An exposed helix is an awkward thing to grip: it mixes charged and polar groups, which are comfortable in water, with small greasy patches that reward a close fit. That is the problem posed by this site on a Toprim domain-containing protein, where helices meet loops and a strand. The binder is a nanobody. All structures and outcomes here are computed, and none comes from a binding experiment.

Target sequence: MRRNLLITETTMKGKGSQKQARLERLKNEIVDYVATTPGASAADIVAFLSNERKMRNHGLTTRKVGLFIPRYLSEMINFRLDSSTGKRIYHLAS

Starting nanobody: EVQLVESGGGVVQPGGSLRLSCVASRIIVSKRHMAWYRQTPGNQRDWLATITNRDRIAYADSVKGRFTVSRDNAKNTVYLQMNSLRPEDTALYYCRDIIKSYWGQGTLVTVSS

Backbone model:
């Protein structure tokens, strides 16, 4: 019984830790790209990160990026609208 | 607590060079996305250069070719080498941990004849 409780708690913590680790990894990868590519669109971010072998399994889409950035990165990344395309163009916030 | 301390600012003639240092405590700079900014009175901070935790580097057009960002991991320090300085480079210079949004207090660079 003690052994089963420990395994259960470790498994639940492991799943939470995997989710948190995936979240922090995605934050770091998006900032890495935006910090070195001013004026990137969500499509540019997806294209770059999808070509990273370590990132292929995240299932990244332009919609996911467009929701992720304001939710988790709003203090680090801002955007303006491109006058010619109407798309969000991301840059580091000041 | 985390501290970023900039140093190396001073007064220099146009065409001169300075090397700024940003020494970090309680973070490991090689594991962070680090950037340099500068600020003139009445204006927002302007981004100048980034060095990422994967050693990717980018520069603002205004400083490309004149400024070089680098890192010394043993000293936990980020550098900004500034060459061919112009009066327009006169500003307060800051380093930043981008993701955590930690800022230093700044180091003043004055370029005047």
């Amino acid at each position: 019984m003690r052994r089963n409780l420990l395994i259960t708690e470790t498994t639940m913590k492991g799943k939470g830790s995997q989710k948190q680790a995936r979240l922090e990894r995605l934050k770091n990868e998006i900032v890495d790209y935006v910090a070195t590519t001013p004026g990137a669109s969500a499509a540019d971010i997806v294209a770059f990160l999808s070509n990273e072998r370590k990132m292929r399994n995240h299932g990244l889409t332009t919609r996911k990026v467009g929701l992720f950035i304001p939710r988790y990165l709003s203090e680090m990344i801002n955007f303006r609208l491109d006058s010619s395309t109407g798309k969000r163009i991301y840059h580091l916030a000041s | 607590e985390v501290q970023l301390v900039e140093s190396g600012g001073g007064v220099v003639q146009p065409g001169g060079s300075l090397r700024l240092s940003c020494v970090a405590s309680r973070i490991i700079v090689s594991k962070r996305h680090m950037a340099w900014y500068r600020q003139t009175p009445g204006n927002q901070r302007d981004w100048l250069a980034t060095i990422t935790n994967r050693d990717r580097i980018a520069y603002a057009d205004s400083v490309k070719g004149r400024f070089t960002v680098s890192r010394d991991n043993a000293k936990n320090t980020v550098y900004l080498q500034m060459n061919s300085l112009r009066p327009e480079d006169t500003a307060l210079y800051y380093c930043r941990d981008i993701i955590k949004s930690y800022w230093g207090q700044g180091t003043l660079v004055t370029v005047s004849s």

Residues are numbered sequentially along each chain, without an antibody numbering scheme. Each variant is compared with the parent sequence, the best design up to that point.

What does T50R do in the nanobody's CDR2? It is predicted to weaken binding sharply. Thr50 rests against target Ala35 and hydrogen-bonds to its backbone, while the variant has no reliable placement. Arginine is probably too long for such a close approach to the helix.

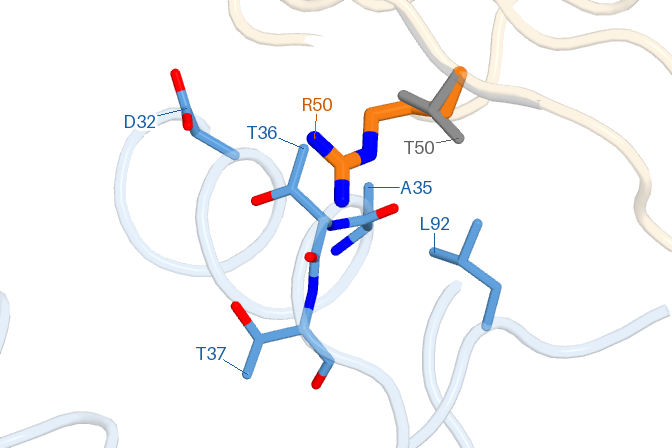
T50R overlaid on the parent pose near Ala35 and Thr36, with the old side chain gray, the new one orange and target residues blue. In every panel, a dashed line is a polar contact in that particular model; some don't hold up in repeat predictions, and the text doesn't count them.

How do H33D in CDR1 and R54K in CDR2 fare together? The pair ranks lower. In the parent, His33 hydrogen-bonds to the backbone of target Asn28 and lies against Val31 and Asp32, while Arg54 forms salt bridges with Glu29, Asp32 and Glu52. The variant's pose is uncertain. Aspartate might repel Asp32, but this pair cannot separate the two mutations.

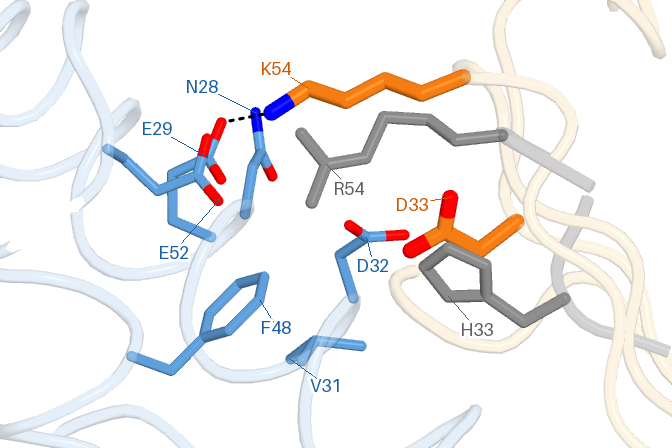
H33D and R54K with target Asn28, Glu29, Val31, Asp32 and Glu52.

What about A58L in CDR2? This variant is expected to be a much weaker binder. Ala58 touches target Thr36 with just a methyl group, and with leucine no dependable complex emerges, suggesting little spare room.

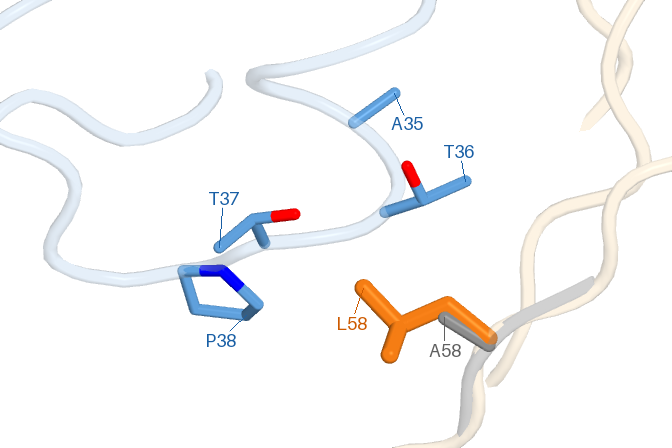
A58L overlaid on the parent pose beside target Thr36, Thr37 and Pro38.

How does CDR2 respond to R56Y? The mutation is predicted to be severely damaging. Arg56 forms a salt bridge with target Asp32, hydrogen-bonds to its backbone, and both packs against and hydrogen-bonds to Thr36. Tyrosine lacks the charge and flexibility that probably allow all this, and its placement is unresolved.

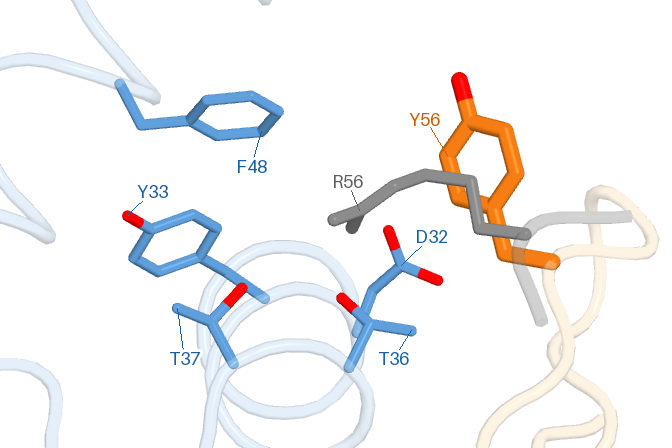
R56Y near target Asp32, Thr36 and Phe48.

What happens when H33N is combined with R54G? The variant ranks far lower, with no trustworthy pose. Asparagine offers less surface than the histidine ring to target Val31, and glycine gives up the salt bridges while making CDR2 more flexible. Either could be responsible.

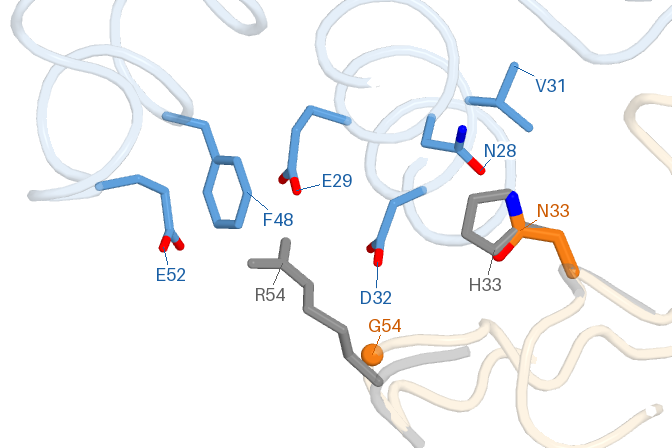
H33N and R54G overlaid on the parent pose near target Asn28, Glu29, Val31 and Asp32.

Turning to CDR3, what does I98Y bring? It is predicted to impair binding heavily. Ile98 nestles against target Val31 on the helix and Leu92 on the strand. The variant does not dock convincingly, perhaps because a large, flat ring with a hydroxyl fits this greasy spot poorly.

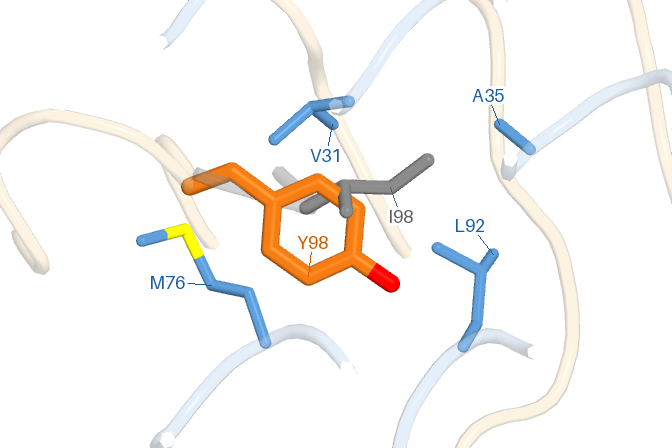
I98Y with target Val31, Ala35, Met76 and Leu92.

How does H33F compare? The prediction is for far weaker binding, and the pose becomes unreliable. Phenylalanine keeps a ring but cannot make the hydrogen bond from His33 to the backbone of target Asn28. That loss, or the extra bulk, may be the cause.

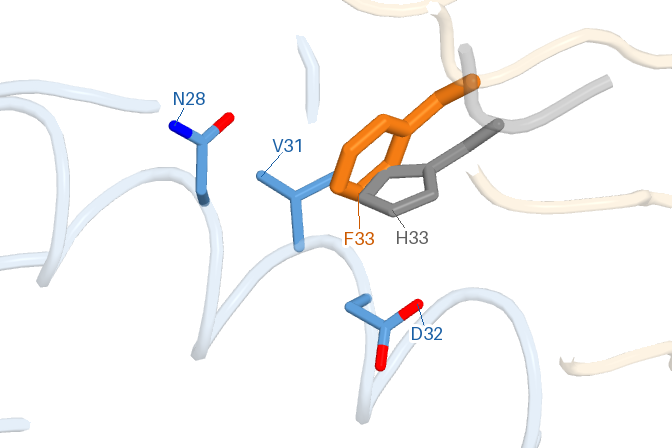
H33F beside target Asn28, Val31 and Asp32.

What is the effect of I57L in CDR2? It ranks much lower and leaves the binding geometry in doubt. Ile57 only grazes target Thr36, so contacts do not explain the drop. It may help shape the loop that carries nanobody Arg56 and Ala58.

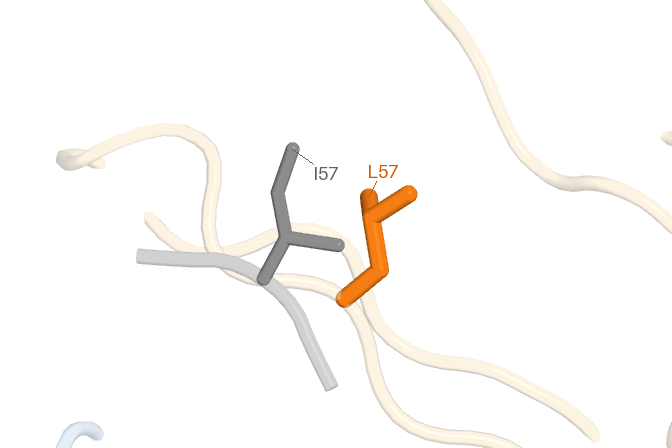
I57L, with no target residue close enough to be drawn.

And T52V, in the same loop? It is predicted to weaken binding greatly, with no settled pose. Thr52 lies against target Asp32. Valine is nearly the same shape but swaps a hydroxyl for a methyl, probably a poor neighbor for a carboxylate.

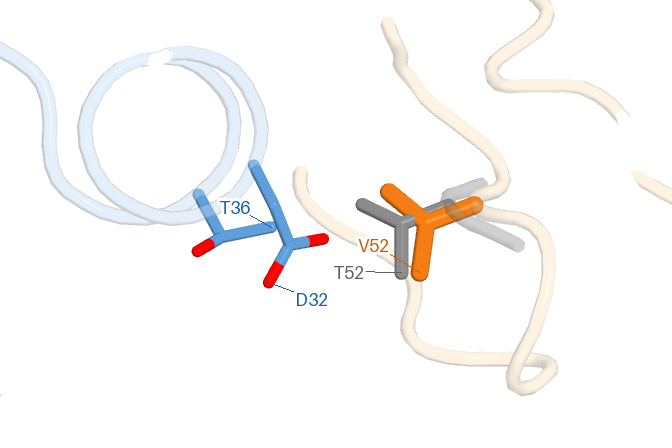
T52V near target Asp32 and Thr36.

What does R54K do on its own? It is predicted to be tolerated, ranking about level with the parent. Lysine keeps the salt bridge to target Glu29 and loses those to Asp32 and Glu52, which therefore seem dispensable. This also points to H33D as the likelier culprit in the earlier pair.

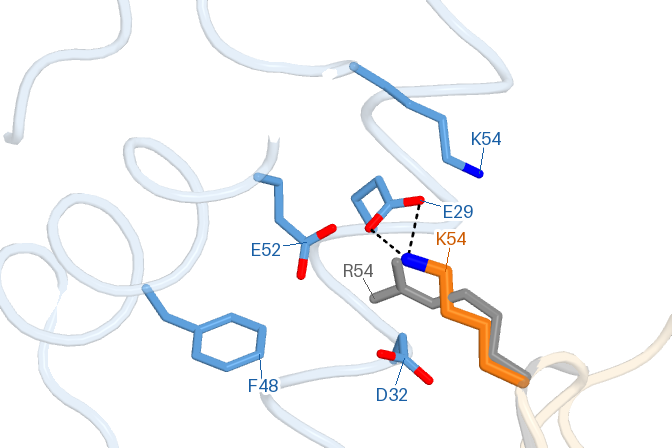
R54K with target Glu29, Asp32 and Glu52.

What if R54E reverses the charge? Predicted binding is essentially unchanged. Glu54 sits near the like charges of target Glu29 and Asp32 but forms a salt bridge with target Arg53. Nanobody Arg56 loses its hydrogen bond to the Asp32 backbone and also lies near Arg53. With both signs of charge available on the target, neither seems preferred at position 54.

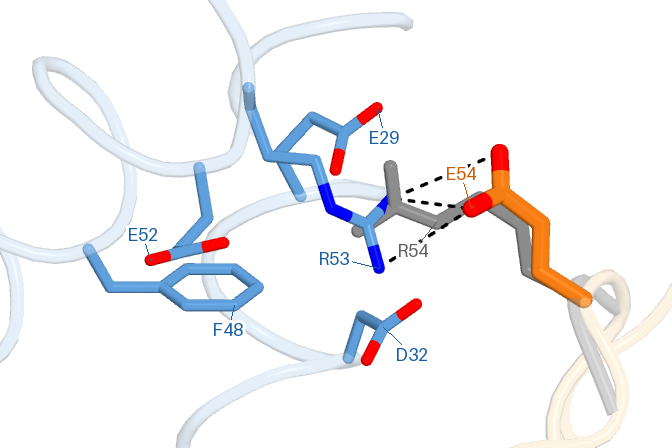
R54E among target Glu29, Asp32, Glu52 and Arg53.

Where does R56Q land? It ranks far below the parent, without a credible pose. Glutamine can hydrogen-bond, but it is shorter than arginine and cannot form the salt bridge to target Asp32. Polarity alone appears insufficient here.

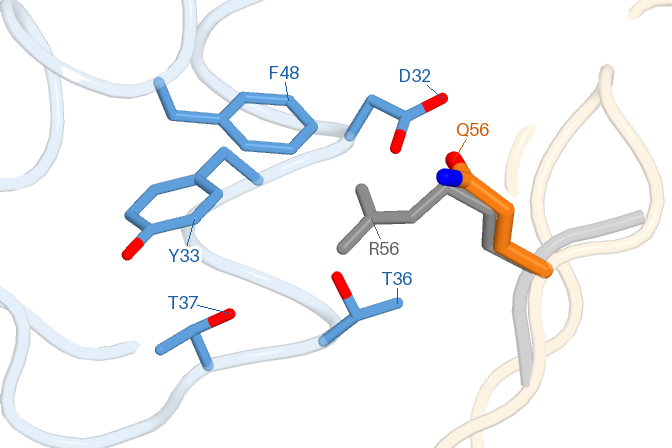
R56Q overlaid on the parent pose near target Asp32, Thr36 and Thr37.

How does R54S perform? It is predicted to strengthen binding, and this variant becomes the parent sequence. Serine trades the salt bridges for hydrogen bonds to target Asp32 and Arg53. Nanobody Arg56 now packs against Phe48, despite nearing positively charged Arg53, and nanobody Ile99 reaches Lys27. A small, neutral hydroxyl may suit this mixed-charge patch while letting its neighbors settle in.

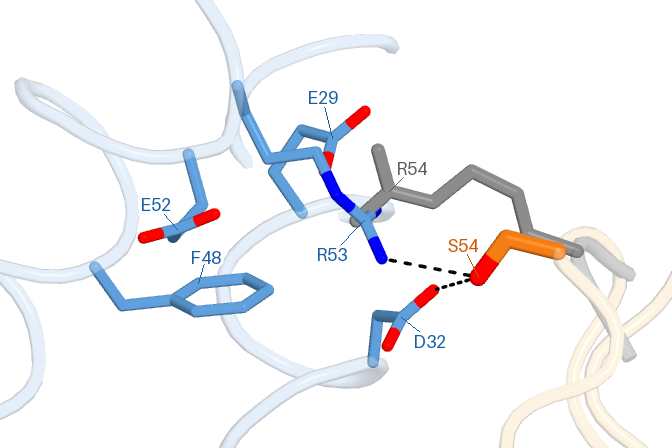
R54S with target Asp32, Phe48 and Arg53.

What comes of pairing S54K with I99L in CDR3? The result is expected to be a far weaker binder. Lys54 bridges to target Glu29 in place of serine's hydrogen bonds, and nanobody Arg56 leaves Phe48. Leu99 keeps contact with target Asn28 and Val31 but loses Lys27, while nanobody His33 gains a hydrogen bond to Asn28. Losing serine plausibly contributes, though neither mutation is isolated.

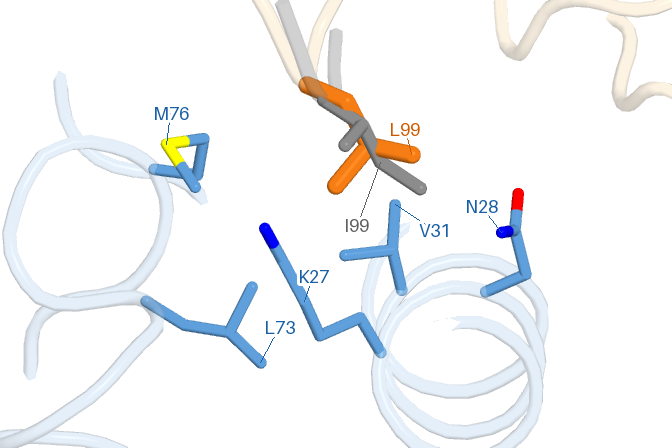
The I99L mutation of this pair beside target Lys27, Asn28 and Val31.

And I99L with its CDR3 neighbor K100G? This pair is predicted to improve binding greatly, and both mutations join Ser54 in the parent sequence. Leu99 touches target Lys27, Asn28 and Val31, as isoleucine did, and neither lysine nor glycine at position 100 contacts the target consistently. His33 gains a hydrogen bond to Asn28, but it did so in the previous variant too, so contacts explain little. Glycine may let CDR3 bend more comfortably, though the credit belongs to the pair.

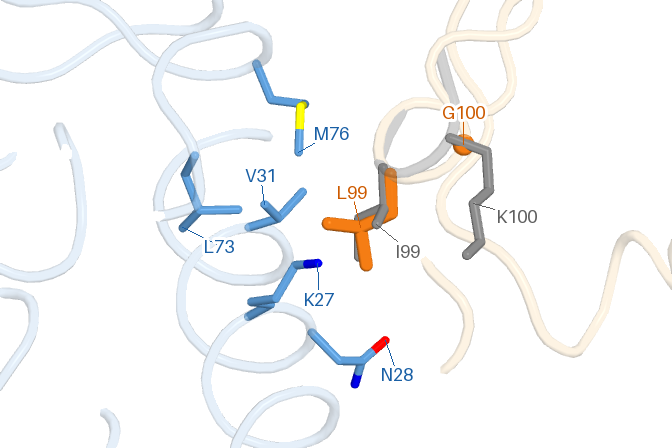
I99L and K100G near target Lys27, Asn28 and Val31.

What do N53W and R56M do to CDR2? Together they are predicted to be highly damaging, and no clear pose remains. In the parent, Asn53 hydrogen-bonds to target Asn28, and Arg56 holds Asp32, Thr36, Thr37 and Phe48. Two largely hydrophobic side chains probably cannot replace this polar network, though their shares of the loss are unknown.

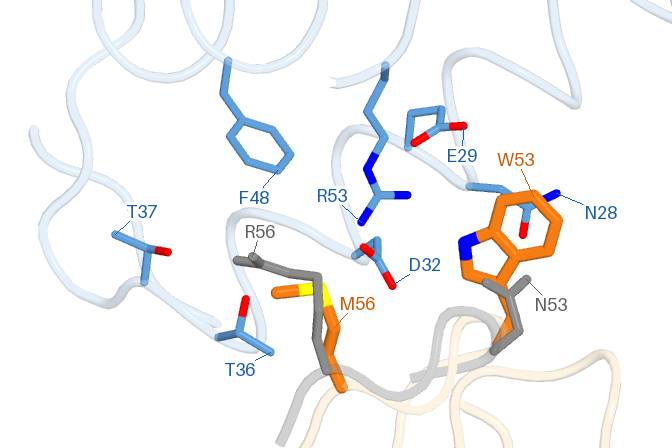
N53W and R56M with target Asn28, Asp32, Thr36, Thr37 and Phe48.

How does R96T in CDR3 compare? It ranks far lower. Arg96 hydrogen-bonds to the backbone of target Glu75 and Ala93, both in loops, whereas threonine makes no lasting contact. It is probably too short to reach them.

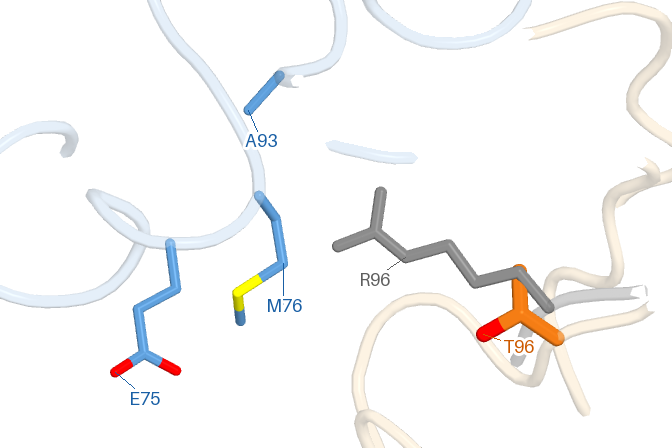
R96T near target Glu75, Met76 and Ala93.

What does I98L change? It is predicted to impair binding substantially. Ile98 now packs against target Val31, Met76 and Leu92, and leucine keeps Val31 and Leu92 but loses Met76. The two side chains are isomers, so this result, like the tyrosine one, suggests that shape matters here.

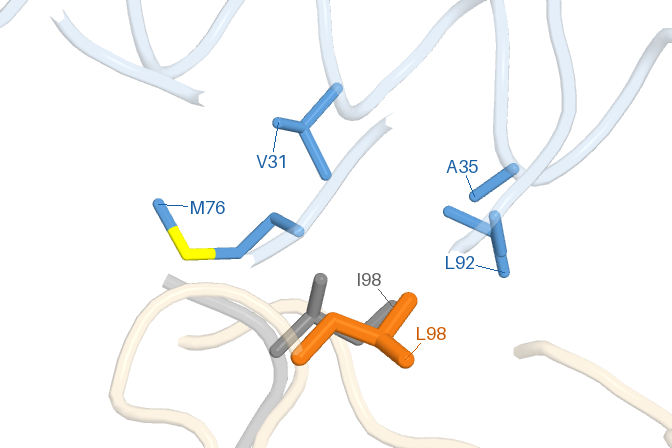
I98L with target Val31, Met76 and Leu92.

The best design overall carries R54S, I99L and K100G. It ranks far above the starting nanobody, and its interface is modelled with confidence.

Final nanobody: EVQLVESGGGVVQPGGSLRLSCVASRIIVSKRHMAWYRQTPGNQRDWLATITNSDRIAYADSVKGRFTVSRDNAKNTVYLQMNSLRPEDTALYYCRDILGSYWGQGTLVTVSS

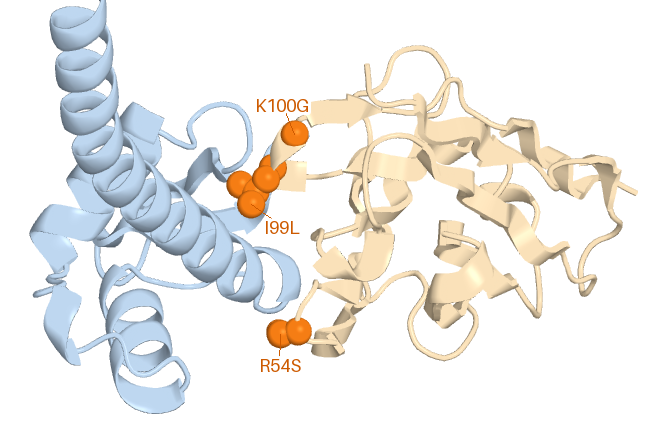
The final complex, with the target pale blue, the nanobody pale orange and the side chains that differ from the start as orange spheres.

The predictions favor a binder that fits closely along the target helix from Lys27 to Thr36. On the nanobody, that means histidine at 33 to hydrogen-bond with Asn28, compact threonines at 50 and 52 against Ala35 and Asp32, and a small alanine at 58 against Thr36. Long arginines are favored at 56, for the salt bridge to Asp32, and at 96, to reach the backbone of Glu75 and Ala93. The target's greasy patch of Val31, Met76 and Leu92 prefers isoleucine at 98.

At the mixed-charge patch, serine at nanobody position 54 does better than the charged side chains tried. Leucine at 99 and glycine at 100 are favored as a pair alongside that serine. The predictions argue against adding bulk at 50, 58 or 98, replacing polar groups with greasy ones at 33 or 52, and giving up either of those arginines. Even swapping isoleucine for leucine is predicted to be costly at 57 and 98.